Designing a minibinder for a Paenibacillus YhcH/YjgK/YiaL family protein

The surface we want to cover belongs to a YhcH/YjgK/YiaL family protein from Paenibacillus. It is made mostly of loops, with some strand and helix, and it mixes nonpolar patches with charged side chains. Our binder has 63 residues and meets it with two helices. All structures and binding changes here are a computer model's estimates for each variant, not measurements.

Here is the target: MIFSDLTNWERERHTFPAPVRRAIERLQQTDLDGLPAGRHDFGEPGMFLLINEPVTRDWREIKPETHRLYTDIQLLLSGRERMRVAKVSEEQVVTDDKYEAQDIAFYENVHNENTIDMVPGDFIVLFPTDIHRPNCSVEEDMPIRKAVVKVHRDLFATEL

And here is the starting binder: QMSREEELEAEAEELQAQLREVRRQYFQVDPDSPEGEALYELWQEIEYELNQVWFAMDRDEFQ

Predicted starting complex, target first:
């Protein structure tokens, strides 16, 4: 998991994996506020962009999840979001495995969760080893808007 | 006849239209009411189905 922000990008960009760097720089060149909610092509095979407009809820209502094939880059565009994150380990038990059809698995209980409060311009990189509970309310439930880039794991392998 | 790609795009377009309408209704009711909770659950189901369609579209393109 990498938590960062667009304001500090130029200072930190050299520390990111190449496919993450390409995705962030494409986001900076995209009129994200002008895009309708939904799926958009995103510059290369193995990447696509989702514009999501969910409502935040209490973390107890949101199941923790993992992805197997795709890394998430989630950039908050408006509102406030709490992200809860833990690492995959033998203690963490998948309770609903939908990897084959949807690239997602769900958990009921997760040990050693950490919280990250996000504001517009913040982004988080969530690898397949990061269990995450997105769209949690900071205080009140509220509408948010975010850009989620899905990056296929094979793009990380080709950077060698 | 529609290709598989055209079928997936049409399905995504229909689900997105349903999502926009359910989202609109959700913000017109008390979110803590039984109606608000039912709309929230329907919203999550539609988003879930959309993610499946979008995943299938990308999987076909990348492979």
């Amino acid at each position: 998991m990498i938590f960062s922000d667009l304001t500090n990008w130029e200072r930190e960009r050299h520390t990111f994996p190449a496919p993450v760097r390409r995705a962030i720089e494409r986001l900076q060149q995209t009129d994200l506020d002008g895009l309708p909610a939904g799926r958009h092509d995103f510059g290369e095979p193995g990447m696509f962009l989702l514009i999501n407009e969910p409502v935040t809820r209490d973390w107890r209502e949101i199941k923790p999840e993992t992805h197997r094939l795709y890394t998430d880059i989630q950039l908050l565009l408006s509102g406030r979001e709490r992200m809860r994150v833990a690492k995959v380990s033998e203690e963490q038990v998948v309770t609903d495995d939908k990897y084959e059809a949807q690239d997602i698995a769900f958990y009921e209980n997760v040990h050693n969760e950490n919280t990250i409060d996000m504001v517009p311009g913040d982004f988080i990189v969530l690898f397949p080893t990061d269990i995450h509970r997105p769209n949690c309310s900071v205080e009140e439930d509220m509408p948010i808007r975010k850009a989620v880039v899905k990056v296929h794991r094979d793009l990380f392998a080709t950077e060698l | 006849q529609m290709s598989r790609e055209e079928e997936l795009e049409a399905e995504a377009e229909e689900l997105q239209a349903q999502l926009r309408e359910v989202r609109r209704q959700y913000f017109q009711v008390d979110p803590d009411s039984p109606e608000g909770e039912a709309l929230y659950e329907l919203w999550q189901e539609i988003e879930y189905e959309l993610n499946q369609v979008w995943f299938a579209m990308d999987r076909d393109e990348f492979q």

Each trial makes one or more replacements in the working design, the best binder so far.

Trial 1 is R59L, and predicted affinity is much lower. The binder's arginine, on its second helix, hydrogen bonds to the backbone of target E100. Leucine cannot do that and finds no lasting partner. The binder also shifts, losing its links to target A37 and the salt bridge to target R57, so the arginine may help set its position.

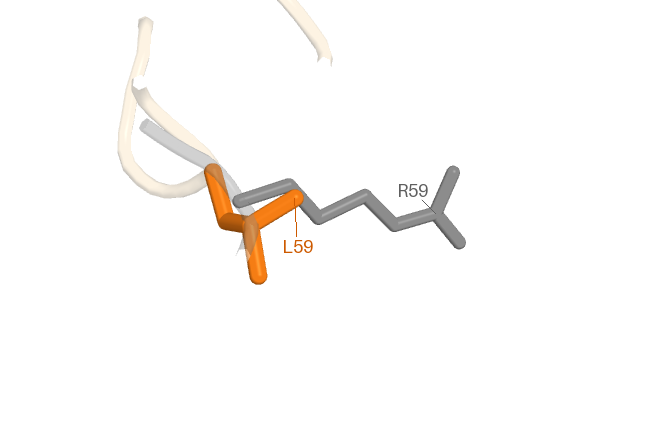
R59L, with the old binder overlaid on the new pose, shows the old side chain in gray and the new in orange, with no target residue (blue in other close-ups) near enough to draw. Dashes in these pictures mark polar contacts in a single prediction; only those that persist from model to model count as bonds in the text.

Trial 2 pairs Q52R with F55N and is predicted to bind more tightly. Binder position 52 loses its hydrogen bond to target Q102 but still rests against it. At 55, a ring lying against target L69, Y70 and A101 through D103 gives way to an amide bonded to the Q102 backbone. Elsewhere, binder Y48 reaches target I104, and binder D58 trades a salt bridge with target R39 for a hydrogen bond to the target's G46 backbone. Either replacement could be responsible, and both enter the working design.

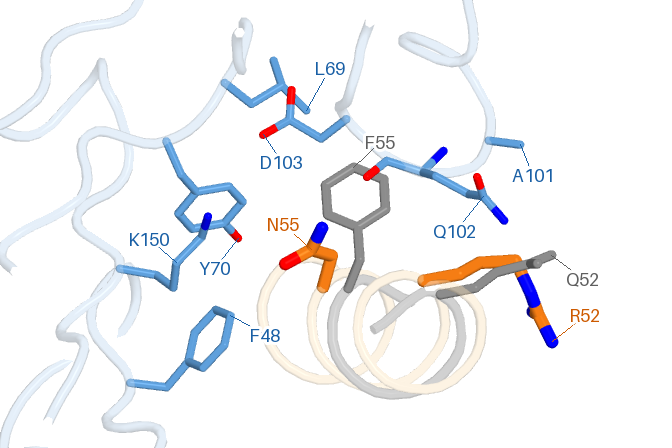
Q52R and F55N are shown with target residues including L69, Y70 and Q102.

With D58P and E61Y, trial 3 is far less likely to bind, by the model. Binder D58 normally hydrogen bonds to target G46 and Y70, while binder E61 sits near the like charge of target D41. The variant cannot be placed reliably. Proline plausibly both removes those bonds and distorts the helix, though the tyrosine may contribute.

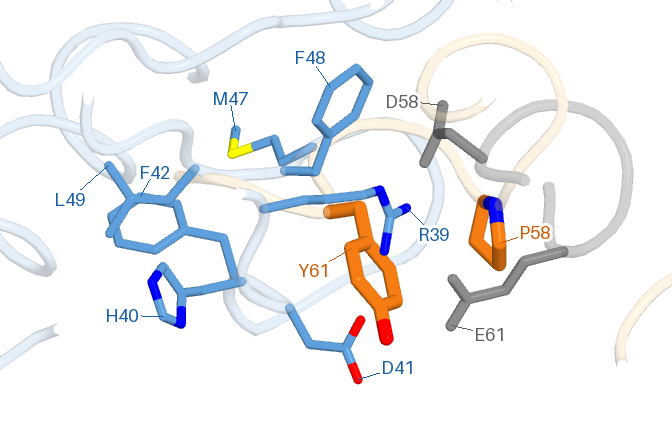
D58P and E61Y are overlaid on the earlier pose near target R39, D41 and F48.

Trial 4 combines D58I and F62S, and predicted affinity falls steeply. Again there is no dependable pose. Isoleucine cannot make the aspartate's hydrogen bonds, and serine is probably too small to replace a ring covering target P45, G46, H152, D154 and L155.

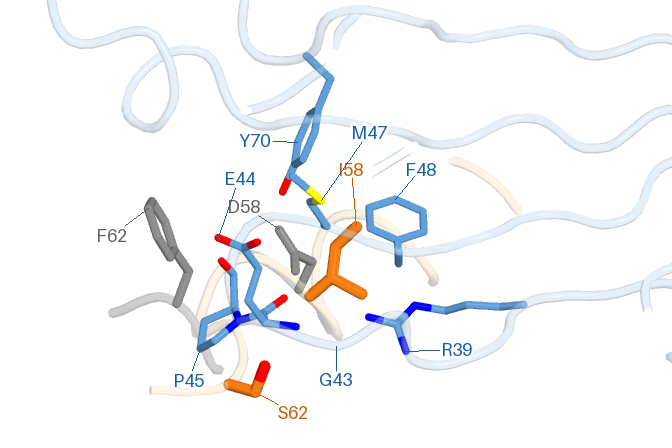
D58I and F62S are overlaid on the earlier pose near target P45, F48 and Y70.

In trial 5, Y40E is predicted to weaken binding greatly. The tyrosine, on the binder's second helix, lies against target V55 and R57; with glutamate, the binder's placement is uncertain. An acid might seem a good partner for arginine, but this site appears to need the ring's broad face.

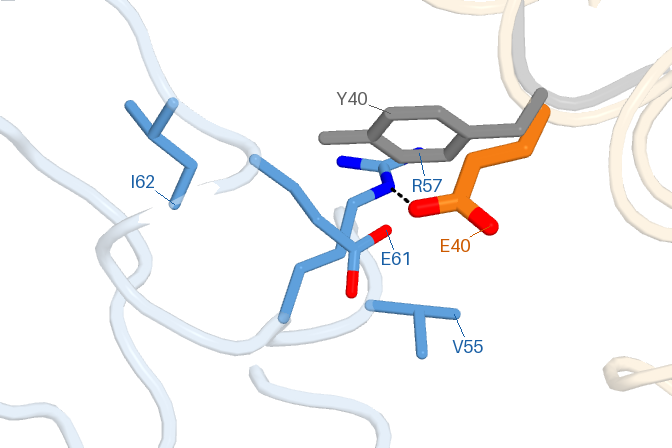
Y40E is shown with target V55, R57, E61 and I62.

Trial 6 makes Q16F and W43A, giving much lower predicted affinity. On the first helix, phenylalanine swaps a hydrogen bond to the target's A37 backbone for contact with A37 and G38. On the second, alanine gives up the tryptophan's hold on target P54 and V55. Uncovering that nonpolar patch is a likely cost, though the two effects are not separated.

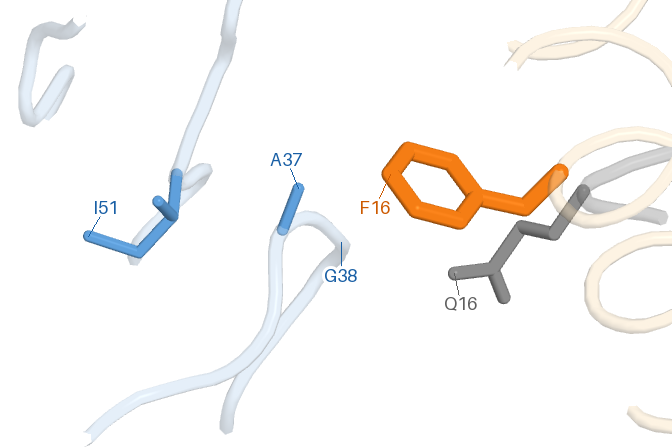
Q16F appears beside target A37, G38 and I51.

Trial 7, P31V with Y40P, is predicted to bind far more weakly. Binder P31, in the connecting loop, only grazes target R57, and valine makes no regular contact. Proline at 40 keeps target R57 but loses V55, and binder Y26 and E37 lose their bonds to R57. The missing ring or a disturbed helix could explain this.

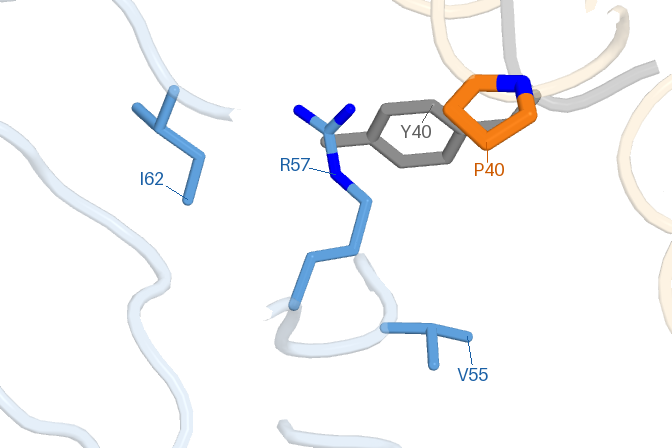
Y40P appears beside target V55, R57 and I62.

For trial 8, F27L and E37K, predicted affinity is lower. Binder F27 spans target V55 and P143, whereas leucine just brushes V55. Lysine at 37 abandons the salt bridge to target R57, and binder Y40 and Y48 also lose some packing. Either replacement might account for the drop.

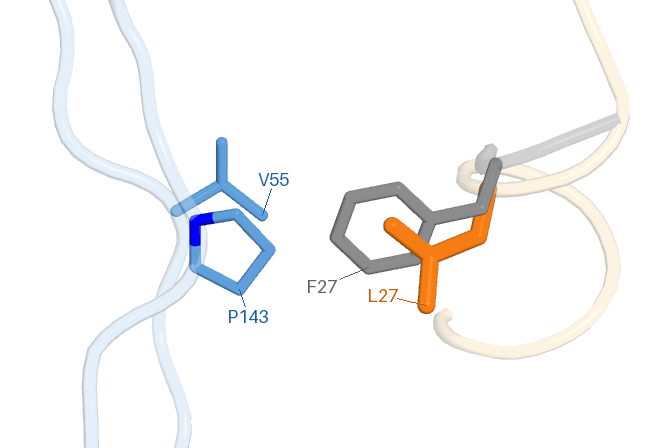
F27L is shown with target V55 and P143.

Trial 9 is Y40G, which the model finds much less likely to bind. Glycine has no side chain to lay against target V55 and R57, and it tends to loosen helices. No trustworthy pose emerges.

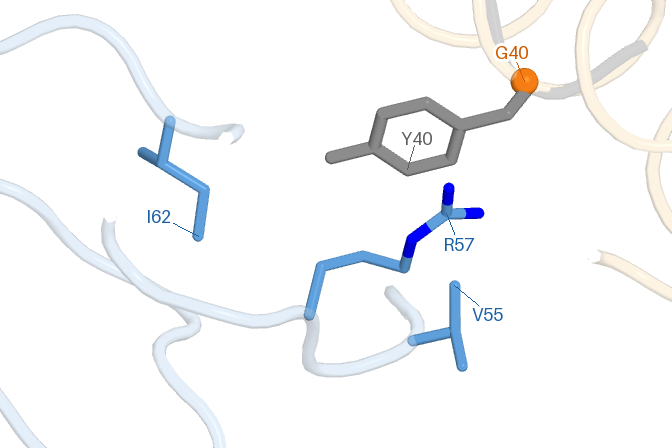
Y40G is overlaid on the earlier pose beside target V55, R57 and I62.

Trial 10 brings W43V and F62Y, and predicted binding is far weaker. Valine is nonpolar, yet fails to keep the tryptophan's contacts with target P54 and V55, which suggests that reach matters. Tyrosine at 62 retains target P45, G46 and D154 but loses H152 and L155, so it may share the blame.

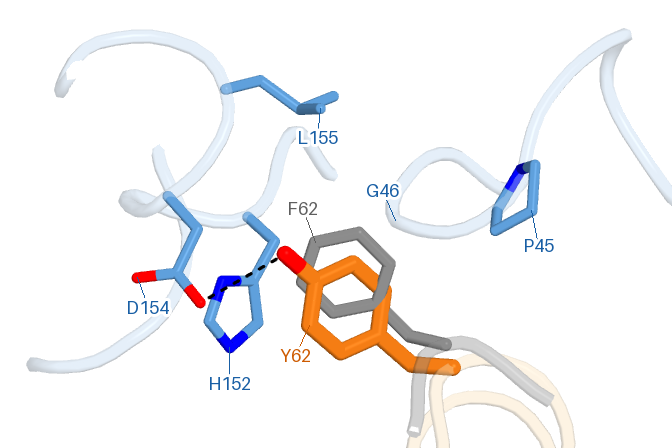
F62Y is shown with target P45, G46, H152, D154 and L155.

Trial 11 is F62M, and predicted affinity is higher. Near the end of the binder, methionine keeps target P45, G46 and H152 while releasing D154 and L155, and binder W54 gains contact with target F48. Perhaps the flexible side chain lets the helix settle more comfortably. F62M joins Q52R and F55N in the working design.

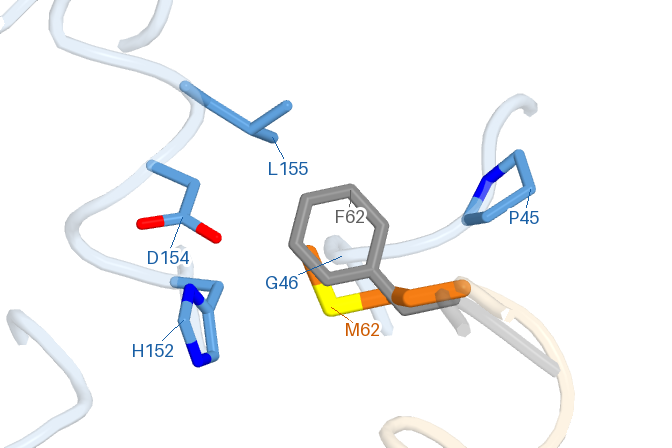
F62M is shown with target P45, G46, H152, D154 and L155.

In trial 12, E37K and E41D leave predicted affinity about the same, and neither is kept. The salt bridge from binder E37 to target R57 disappears, and position 41 has no steady partner either way. The bridge may be worth little because it also puts the binder's acid near the target's E61. This points toward F27L as the problem in trial 8, without proving it.

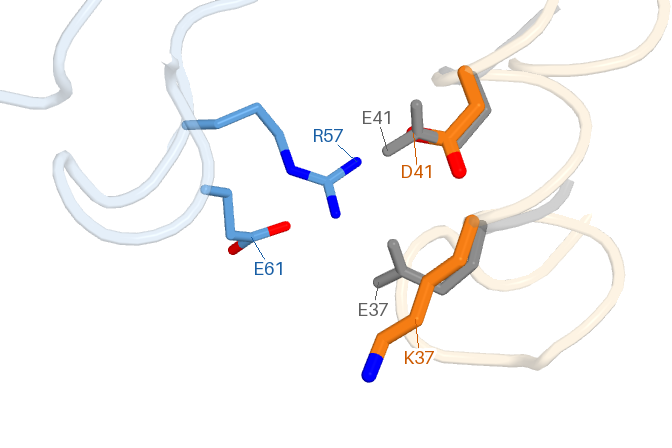
E37K and E41D appear with target R57 and E61.

Trial 13, W54Y with N55V, is predicted to bind about as tightly as the working design, which stays. Tyrosine preserves the tryptophan's contacts with target R39, F48 and L50, losing G38. Binder N55 by now rests on target Y70, and valine touches both Y70 and D103. Similar coverage may explain the similar result.

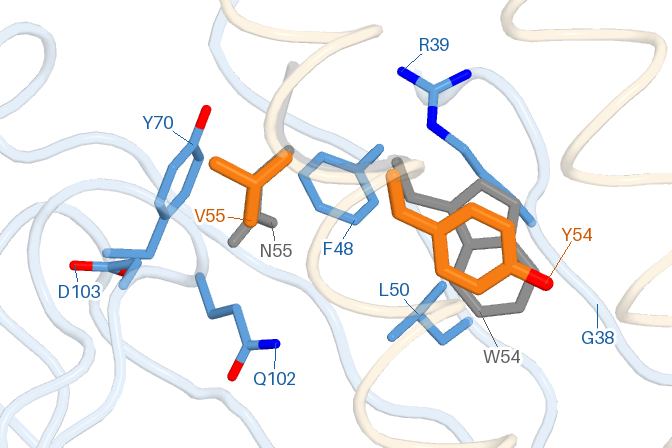
W54Y and N55V appear with target residues including R39, F48, L50 and Y70.

Trial 14 applies Y40G to the updated working design, and predicted affinity is far lower. Contact with target V55 and R57 vanishes at this position, and binder Y26 and E37 lose their bonds to R57. The tyrosine seems to hold that arginine in place for its neighbors.

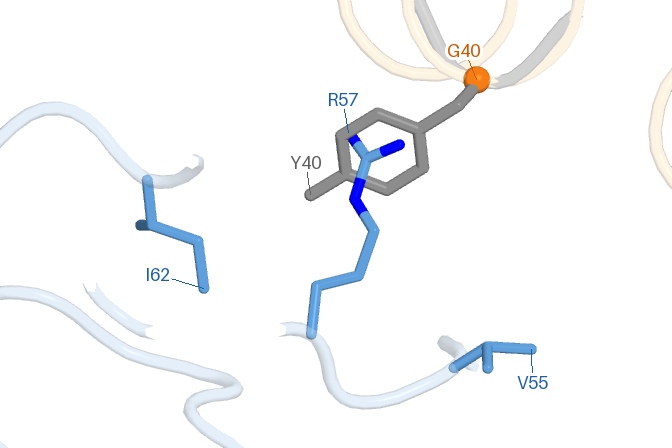
Y40G is shown with target V55, R57 and I62.

E47Q, in trial 15, makes no real difference to predicted binding and is not adopted. Neither the acid nor the amide consistently touches the target from this spot on the second helix.

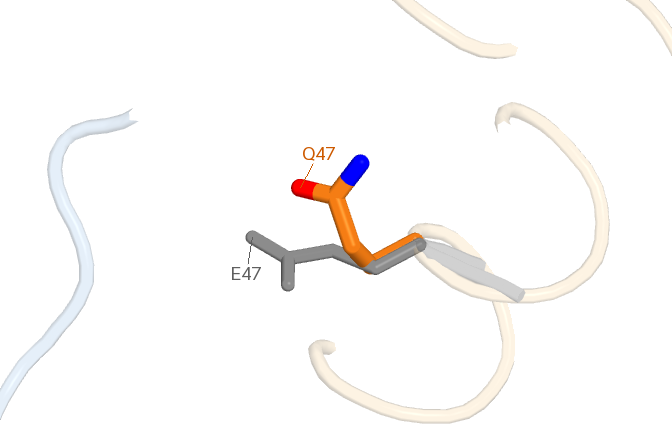
E47Q is shown with no target residue near enough to draw.

Trial 16 couples Y40G with E41D and is predicted to bind much more weakly. Glycine scarcely reaches target R57, whose bonds to binder Y26 and E37 are again lost. Aspartate at 41 adds no contact to compensate.

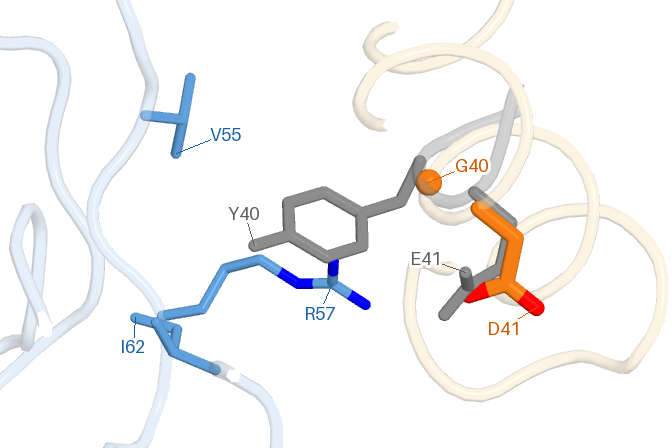
Y40G and E41D appear with target V55, R57 and I62.

In trial 17, R23Y lowers predicted affinity. The arginine on the binder's first helix hydrogen bonds to the backbone of target E53. Tyrosine only leans on that residue, and binder Y40 slips off target V55. Packing appears to be a poor substitute for the hydrogen bond here.

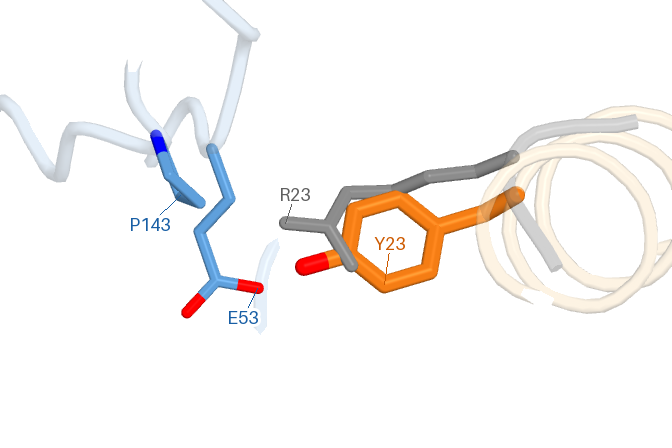
R23Y is shown with target E53 and P143.

Trial 18 makes Y40G and E49A, and binding is far less likely, by the model. The bonds around target R57 break again, alanine removes binder E49's hydrogen bond to target Q102, and binder D32 approaches the like charge of target D141. Since Y40G is so costly alone, we cannot judge E49A.

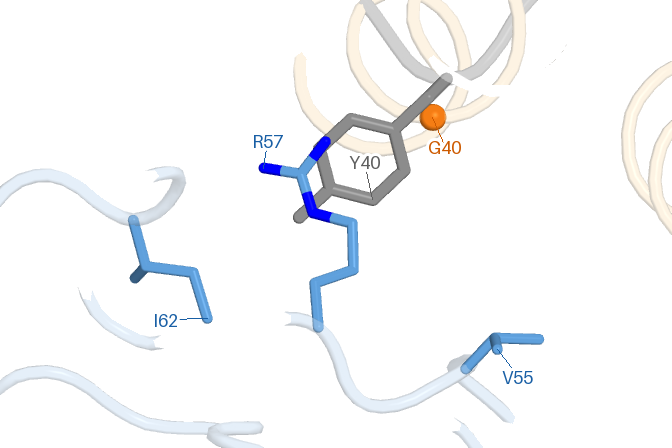
Y40G appears beside target V55, R57 and I62.

Trial 19, R59W with M62H, is predicted to weaken binding. Binder R59, now resting on target L69, becomes a tryptophan against target H152. Histidine at 62 keeps target G46 but loses P45 and H152. The two rings may compete for space, or histidine may be too polar for this patch.

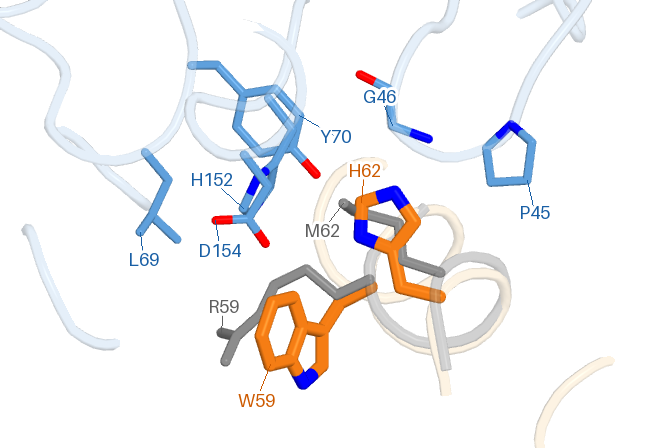
R59W and M62H appear with target residues including P45, G46, L69 and H152.

The best design overall comes from trial 11 and carries Q52R, F55N and F62M. Its predicted affinity is much higher than the starting binder's, and its interface is modelled with confidence.

Here is its sequence: QMSREEELEAEAEELQAQLREVRRQYFQVDPDSPEGEALYELWQEIEYELNRVWNAMDRDEMQ

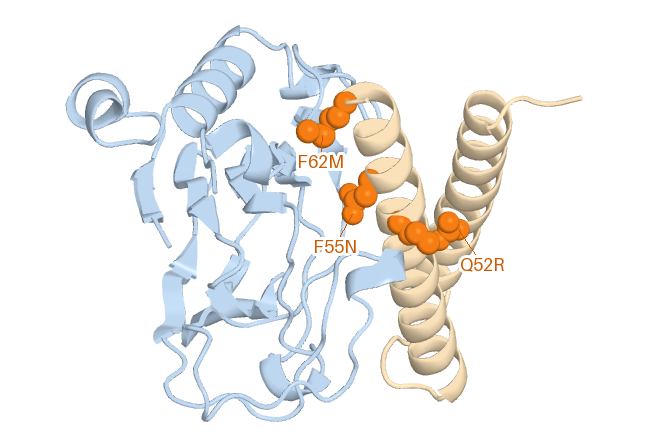
The whole final complex shows the target in pale blue, the binder in pale orange and the side chains changed from the start as orange spheres.

So what does this target want? Most clearly, the predictions favor tyrosine at binder position 40, against target V55 and R57; every variant with glutamate, glycine or proline there fares far worse. Paired replacements suggest keeping large rings at binder 27 and 43 around the same valine, and aspartate at 58 to bond with target G46 and Y70. Single replacements support arginine at binder 23 and 59, and methionine over phenylalanine at 62.

The predictions also favor binder R52 and N55 as a pair, near target Q102 and Y70. They tolerate tyrosine at binder 54 together with valine at 55, and leave some freedom at 37, 41 and 47. What they discourage is shrinking the binder's rings around target V55, putting proline into its second helix, or exchanging its hydrogen-bonding arginines for largely nonpolar side chains.